# A nanobody against a Streptomyces SseB domain protein

The target is an SseB protein N-terminal domain-containing protein from Streptomyces, or possibly one domain of it. Its site is a hydrophobic patch of strands, bordered by helices and by loops carrying polar and acidic residues.

Target sequence: MPVVDEVAAGRRGFARLLGEFRRAAVLVPFDAQGSLWTADFNGVRWICAFSDEEALSRFAHAQQDAGREWEYRTVLGARLLDVMVPMLPGPAGVALDAGSDEGMLFPPVEGVVPEAAVVDLGGTR

Starting nanobody: QLQLVESGGGLVQAGGSMRLSCAASRNINMYVMGWHRQAPGKQRELVAKIDAIGADYADSVKGRFTISRDNTKNTVYLQMNSLKVEDTAVYYCAAGYFGESDDYWGQGTQVTVSS

Predicted structure:
Amino acid sequence: MPVVDEVAAGRRGFARLLGEFRRAAVLVPFDAQGSLWTADFNGVRWICAFSDEEALSRFAHAQQDAGREWEYRTVLGARLLDVMVPMLPGPAGVALDAGSDEGMLFPPVEGVVPEAAVVDLGGTR
Amino acid sequence: QLQLVESGGGLVQAGGSMRLSCAASRNINMYVMGWHRQAPGKQRELVAKIDAIGADYADSVKGRFTISRDNTKNTVYLQMNSLKVEDTAVYYCAAGYFGESDDYWGQGTQVTVSS
Repeated sequence: MPVVDEVAAGRRGFARLLGEFRRAAVLVPFDAQGSLWTADFNGVRWICAFSDEEALSRFAHAQQDAGREWEYRTVLGARLLDVMVPMLPGPAGVALDAGSDEGMLFPPVEGVVPEAAVVDLGGTR
Repeated sequence: QLQLVESGGGLVQAGGSMRLSCAASRNINMYVMGWHRQAPGKQRELVAKIDAIGADYADSVKGRFTISRDNTKNTVYLQMNSLKVEDTAVYYCAAGYFGESDDYWGQGTQVTVSS
């Protein structure tokens, strides 16, 4: 068996997960101000999205908000990436299932979000 | 708790190459992963970091070192080329989770570059 390049294997694995996410309906909660629940991490604003109510509840509990009812909407992953990310000011992405072992970040890079929403964070030094 | 285990360190001649690995006990999708180093008598310094967005490097290693990751193996690599005696240090893997302020640290692996 030929040795698979770790970088190429990683890219193929991410592309599969991205495709699955884009076809998935996810829960998108609102913050206390009625805006999308976002978190700042490494210079990017991340829309917090959850695969189901259990995932949302787990994250809310870790934030010590477990007794609070969350308002949320169901949104297709593709709509989050193609429509909602570009509507936010500044660099933005999607964080899926933060707090779980299966969580993922979908960053504002080529191939993930529309070109207008892509940011060049790694090339400008 | 996330556990990080470094490997791949050792003795190498100046001008040589070496690859460090850091195996994580959980998936690293939501982490900023990094390599730091500490030479005797010096402060620990960031060497390279990588996250979902991309990689950043200290000026002293740009063009010589490459950080990469394989999320399916929960592993981060540091490829070190054109090694110099000044690169001699203990190299530590570090990880910071999305939304958390505290980092996780490995025990370190010694890299010694001889002239």

All structures and binding changes here come from computation, with nothing measured. Numbering is sequential along each chain, and mutations always belong to the binder.

Initially, binder F98 in CDR3 nestles among target residues including F41, W46 and L105. Binder M30 in CDR1 and A52 and I53 in CDR2 extend this nonpolar contact. Each design is made from and compared with the incumbent, the best so far.

## The hydrophobic patch and the acidic loop

What happens with R26L, I53W and G99S together? Predicted affinity falls sharply, and no reliable pose emerges. Leucine cannot keep binder R26's salt bridge to target D101, and tryptophan may crowd the place where binder I53 meets target V44, W46 and L121. Neither effect can be separated from the CDR3 serine's.

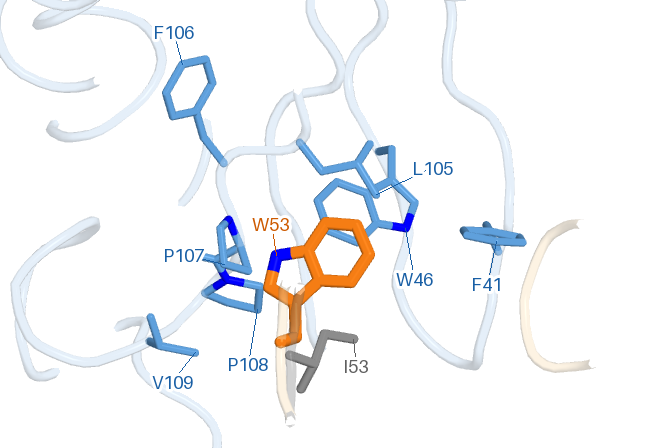
I53W is overlaid on the earlier pose, with the old side chain gray, the new one orange and target residues, including W46 and P107, blue. Only one of the repeated predictions is pictured each time, with dashes for its possible hydrogen bonds; a bond that most other predictions lack is treated as absent in the text.

How do V32T and I53V fare? The design is predicted to bind far worse and cannot be placed with confidence. Threonine adds a hydroxyl where binder V32, in CDR1, rests against target F41 and N42, while valine shortens a hydrophobic CDR2 side chain. Why such modest changes cost so much is unclear.

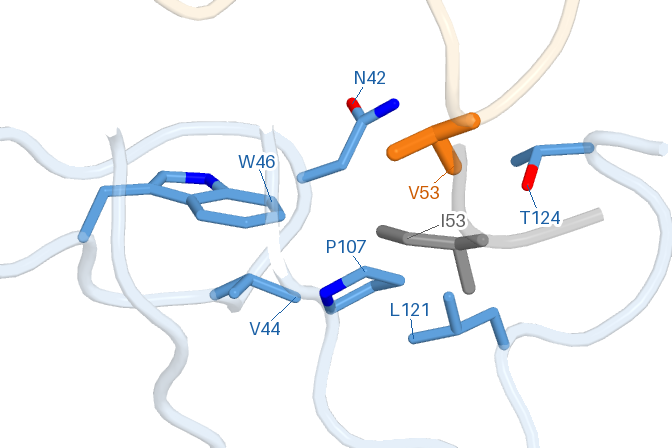
I53V is shown with target V44, W46 and L121.

What about Y97H, F98Y and G99A in CDR3? They bring a large fall in predicted affinity and an uncertain pose. In the incumbent, binder Y97 hydrogen-bonds to the backbone of target G99, and binder F98 has nonpolar surroundings. Histidine may miss that bond, and tyrosine's hydroxyl may be costly to bury.

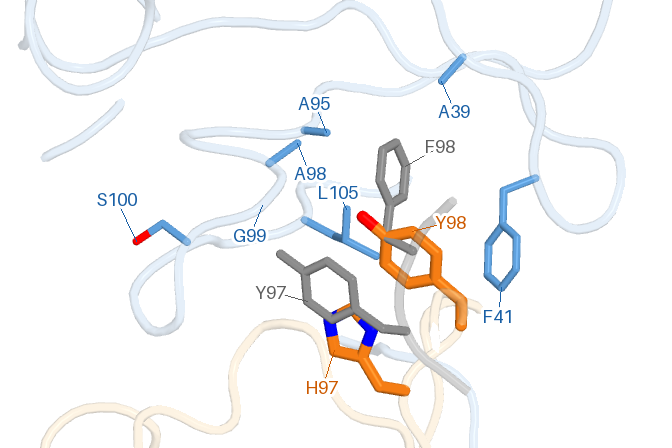
F98Y and Y97H appear with target F41, G99 and L105.

Do M30V, A52Q and Y97W change the picture? This design is predicted to bind much worse, with no dependable pose. Binder M30 lies along target A98, G103, M104 and L105, which valine may be too short to span. Larger residues might also fit poorly where binder A52 meets target L105 and P107, or where binder Y97 meets the acidic loop.

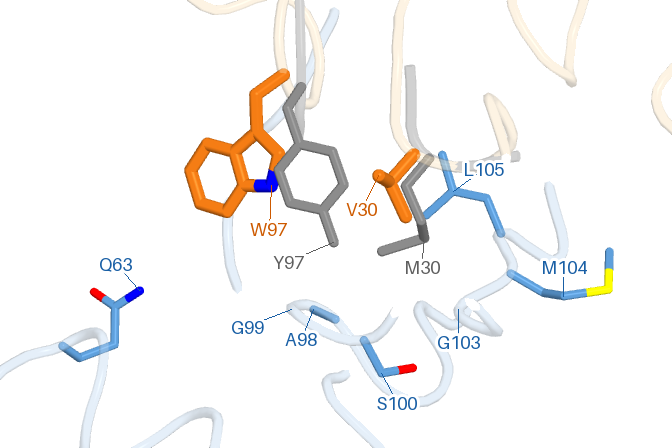
Y97W and M30V are overlaid on the earlier pose near target G99, M104 and L105.

What if V32T is paired with A55D? Predicted affinity falls, and the binding geometry is unresolved. Binder A55, in CDR2, has no lasting target contact to lose, while binder V32 touches target F41 and N42. These contacts do not settle the cause.

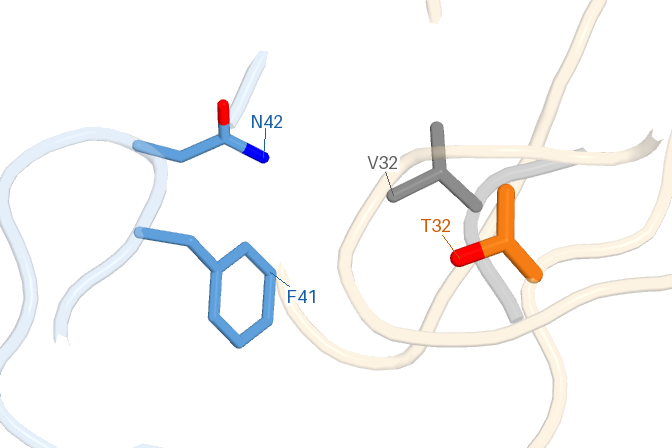
V32T is drawn beside target F41 and N42.

Where do I53L and G99N lead? The nanobody is predicted to bind far worse, and its placement is uncertain. Leucine branches differently from isoleucine and may sit differently against target V44, W46 and L121. Asparagine adds a polar group where binder G99 grazes target F41, so either could contribute.

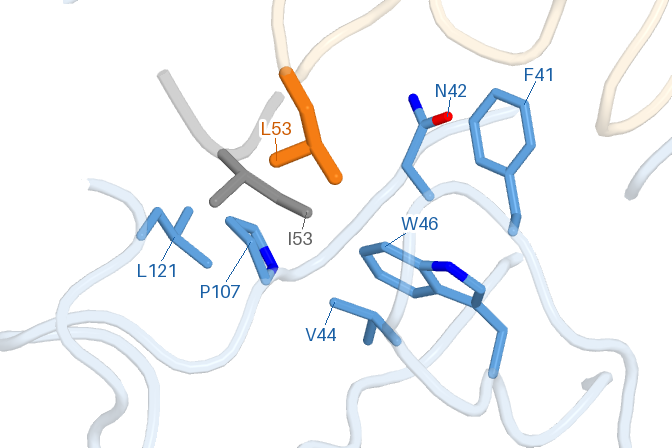
I53L appears among target V44, W46 and L121.

## The binder's loops around the patch

What comes of A55D with G96L? Predicted affinity rises, and this design becomes the incumbent. Binder D55 gains a hydrogen bond to T124 in the target's tail. In CDR3, L96 rests against target F41, which glycine only brushed. Covering an aromatic ring with leucine is plausibly favorable, but the gain belongs to the pair.

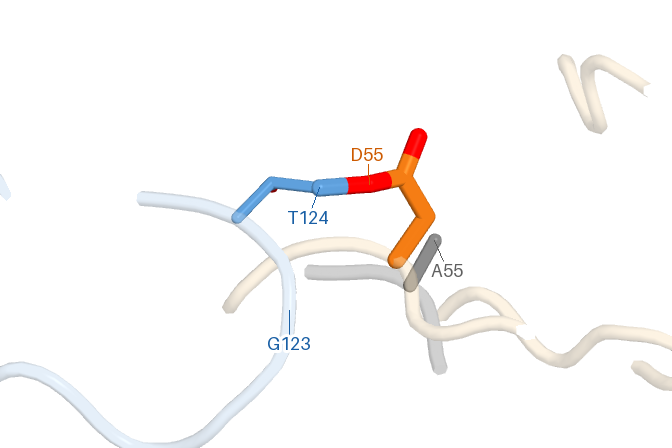
A55D is shown with target G123 and T124.

How does this incumbent take R26H, D55Y and G99W? It is predicted to bind much worse, without a trustworthy pose. The mutations replace the binder's salt-bridge partner for target D101 and its hydrogen-bond partner for target T124, and add bulk near target F41. Histidine, mostly neutral, is probably a poor substitute for arginine.

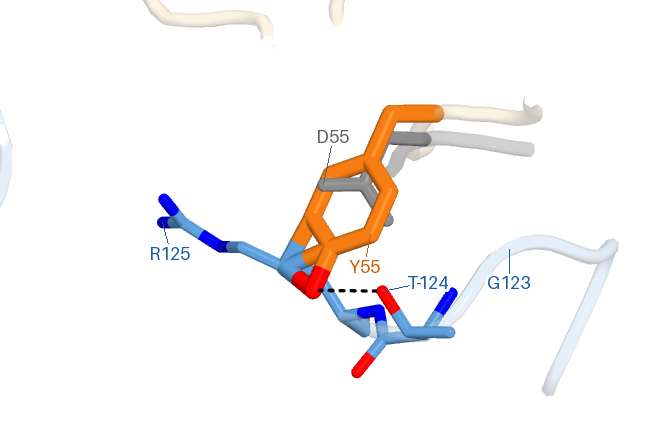
D55Y appears beside target G123, T124 and R125.

What do L96F and F98Y do? Predicted affinity falls steeply, leaving the pose in doubt. Both binder positions contact target F41, so enlarging them together may crowd it. F98Y has now appeared in two heavy losses, suggesting that its hydroxyl is unwelcome, although neither design isolates it.

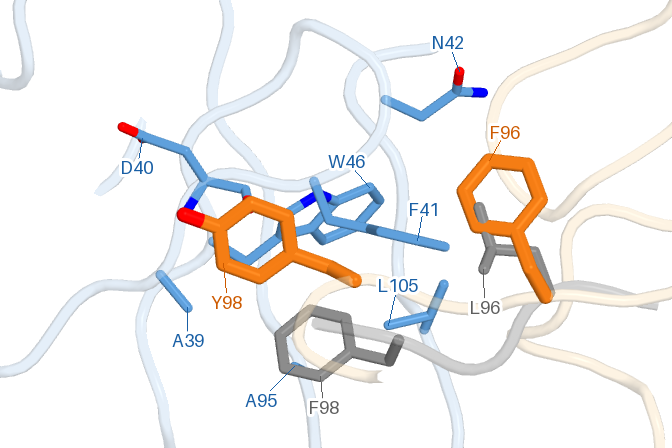
F98Y and L96F are overlaid on the earlier pose with target F41, W46 and L105.

How do M30L and D55T compare with the incumbent? The pair is predicted to bind worse. Binder L30 keeps target G103, M104 and L105 but loses target A98, while binder T55 hydrogen-bonds to target T124, including backbone to backbone. Since the tail stays engaged, leucine's shorter reach is a plausible cause.

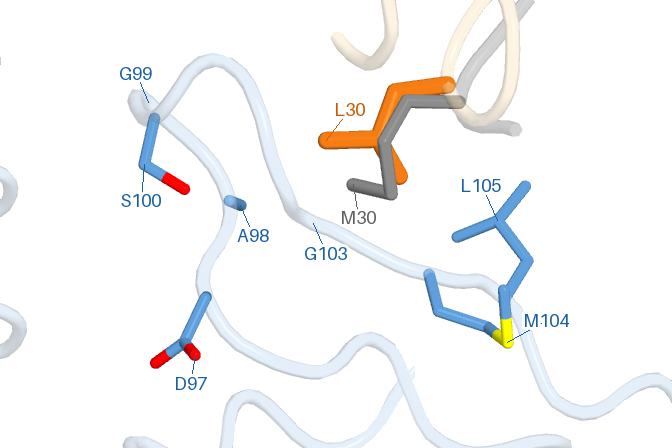
M30L is drawn with target A98, G103, M104 and L105.

What follows from D51N and A52W in CDR2? Predicted affinity falls a long way. Binder W52 adds contact with target F41 and W46, but binder I53 loses W46, and binder N51 lacks aspartate's hydrogen bond to target N42. Binder V32 also leaves N42. Despite gains at target S100 and D101, the new arrangement seems to displace more useful contacts than it supplies.

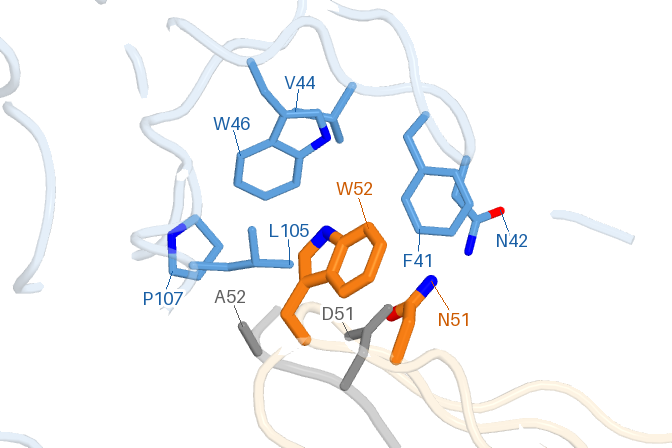
A52W and D51N appear with target F41, N42, W46 and P107.

And I53V combined with G99L? This design is predicted to bind better, and both mutations carry forward. Binder L99 reaches target A39, F41 and F59, where glycine offered almost nothing, and binder F98 trades target A39 for C48. Binder V53 holds target W46 and L121 but gives up V44. The added nonpolar coverage in CDR3 may explain the gain, and I53V, earlier part of a loss, is acceptable in this combination.

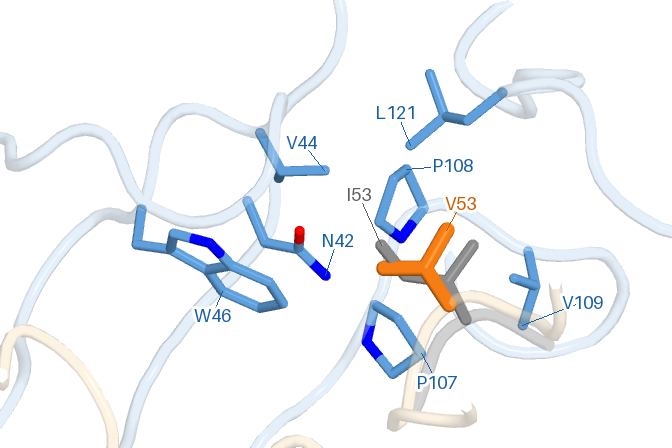
I53V is shown among target V44, W46, P107 and L121.

## The surfaces around target N42 and M104

What is the effect of D51E, A52N and D55A? Predicted affinity falls. The binder loses its hydrogen bonds to target N42 and T124, although its N52 bonds to the backbone of target L105 and touches target F14 and M104. Binder V53 leaves target W46 and L121 for F14, suggesting that CDR2 slides into a less favorable position.

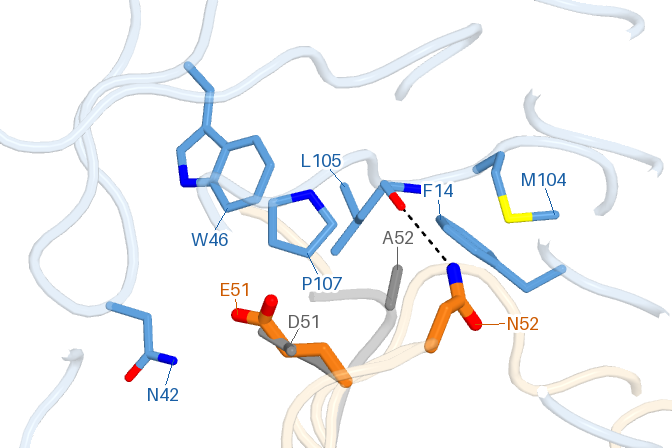
A52N and D51E appear near target F14, N42 and L105, with the old binder overlaid on the new pose.

How does the nanobody respond to M30G and Y57H? It is predicted to bind far worse, and no convincing pose is found. Glycine removes the whole side chain lying against target A98 and G103 to L105. Binder Y57, in CDR2, only skims target T124, making the missing methionine the likelier cause.

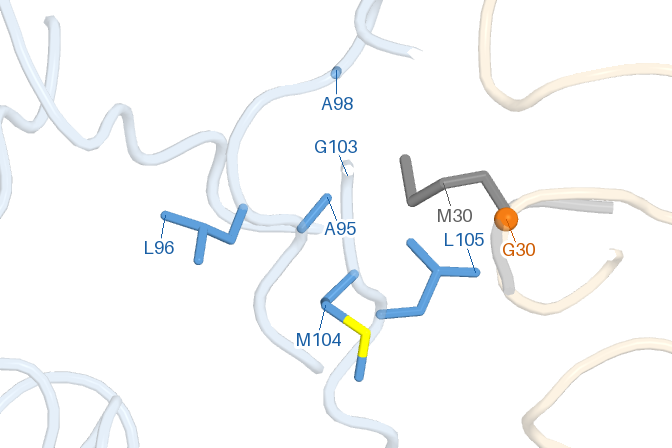
M30G is drawn with target A98, M104 and L105.

What do N29R, D51F and A52G bring? A fall in predicted affinity. In CDR1, R29 hydrogen-bonds to the backbone of target E102 and G103, while binder F51 exchanges the bond to target N42 for contact with W46, P107 and L121. However, binder G52 hardly reaches target L105 and P107, and binder V53 again leaves target W46 and L121 for F14. The new contacts apparently do not repay this rearrangement.

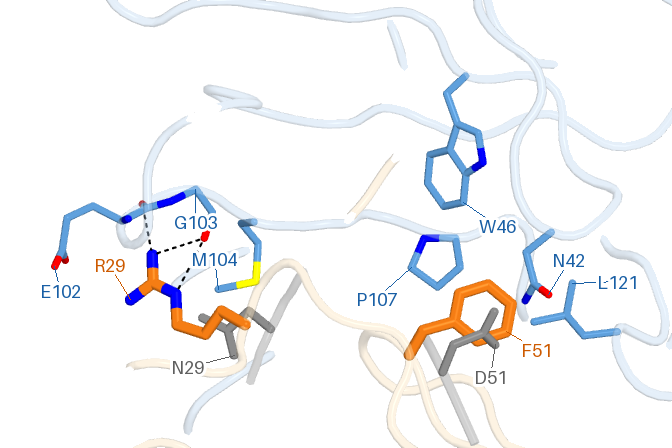
N29R and D51F appear with target N42, W46, E102 and G103.

What happens when V32T joins E100R and D103P in CDR3? Predicted affinity rises, giving a new incumbent. Binder T32 hydrogen-bonds to target N42, whereas valine leaned on target F41. Binder R26 rests more fully against target D101, and framework K73 takes over target E6 from binder R19 and Y77. Binder R100 only grazes the target and P103 makes no steady contact, so their roles are unexplained. V32T also featured in two losses, so any benefit from its hydroxyl probably depends on context.

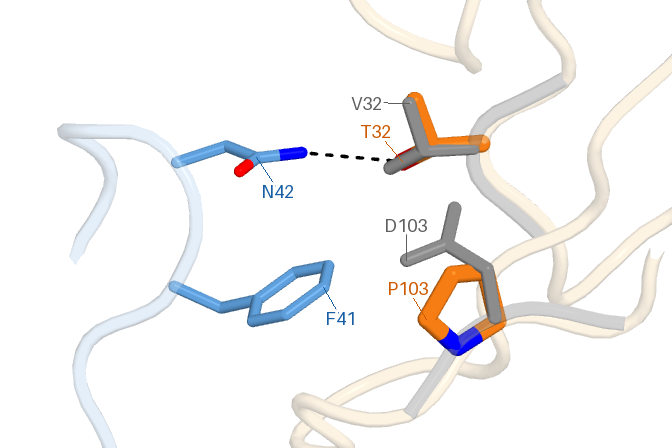
V32T and D103P are shown with target F41 and N42.

## CDR1 and CDR3 at the edges of the patch

Where do N29D and Y97Q leave the design? It is predicted to bind much worse. Binder Q97 loses tyrosine's hydrogen bonds to the backbone of target G99 and S100, and binder D29 has only a faint hold on target M104. The bonds from binder N27 to target D101 and binder D51 to target N42 also vanish. Added negative charge near the acidic loop may contribute to this loosening.

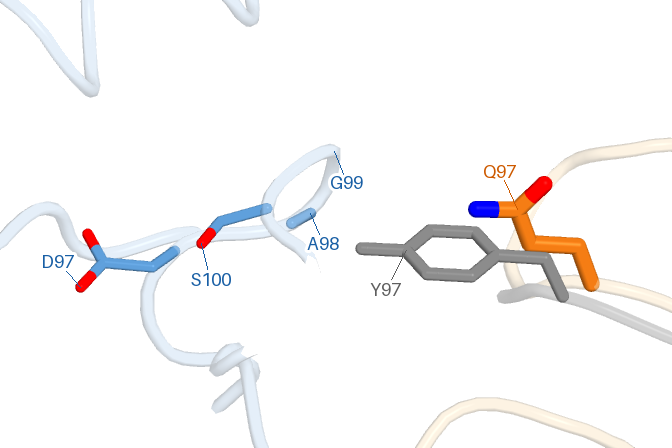
Y97Q appears beside target D97, A98, G99 and S100.

What results from R26H and L99R? Predicted affinity falls heavily, and the pose is unreliable. Histidine probably forfeits the salt bridge to target D101, while arginine brings a charge to where binder L99 meets the target's nonpolar A39, F41 and F59.

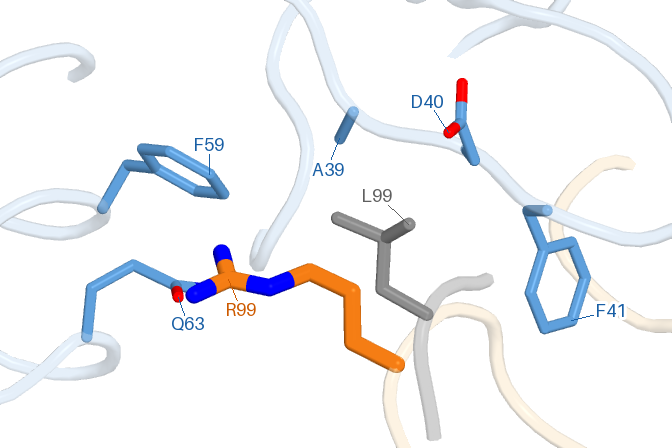
L99R is overlaid on the earlier pose with target A39, F41 and F59.

## The whole interface

The best design carries V32T, I53V, A55D, G96L, G99L, E100R and D103P. It is predicted to bind far better than the starting nanobody, and its interface is modelled with confidence, although framework D70 lies near the like-charged target E6.

Final sequence: QLQLVESGGGLVQAGGSMRLSCAASRNINMYTMGWHRQAPGKQRELVAKIDAVGDDYADSVKGRFTISRDNTKNTVYLQMNSLKVEDTAVYYCAALYFLRSDPYWGQGTQVTVSS

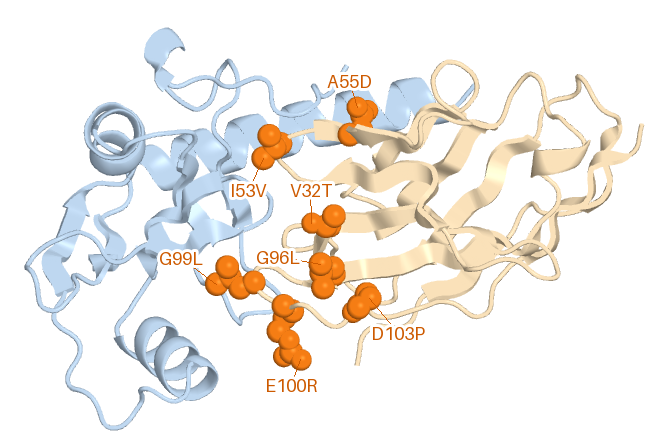
The final complex shows the target in pale blue and the binder in pale orange, with mutated side chains as orange spheres.

The predictions favor a hydrophobic center. In the binder's CDR3, that means phenylalanine at 98 against target F41, W46 and L105, with leucines at 96 and 99 covering target F41 and its surroundings. It also means a long, flexible methionine at binder position 30, a small alanine at 52 and a branched aliphatic residue at 53 that stays on target W46 and L121.

Around that center, they favor polar partners: binder R26 for the charge of target D101, binder N27 and Y97 for that loop's backbone, and binder T32 and D51 for target N42. Binder D55 is retained, but its bond to target T124 is not among the final contacts.

They disfavor polar or charged groups at binder positions 98 and 99, shortening M30, replacing R26 or Y97, and CDR2 changes that gain contacts by displacing existing ones. Because every design combines mutations, these preferences for individual positions remain inferences.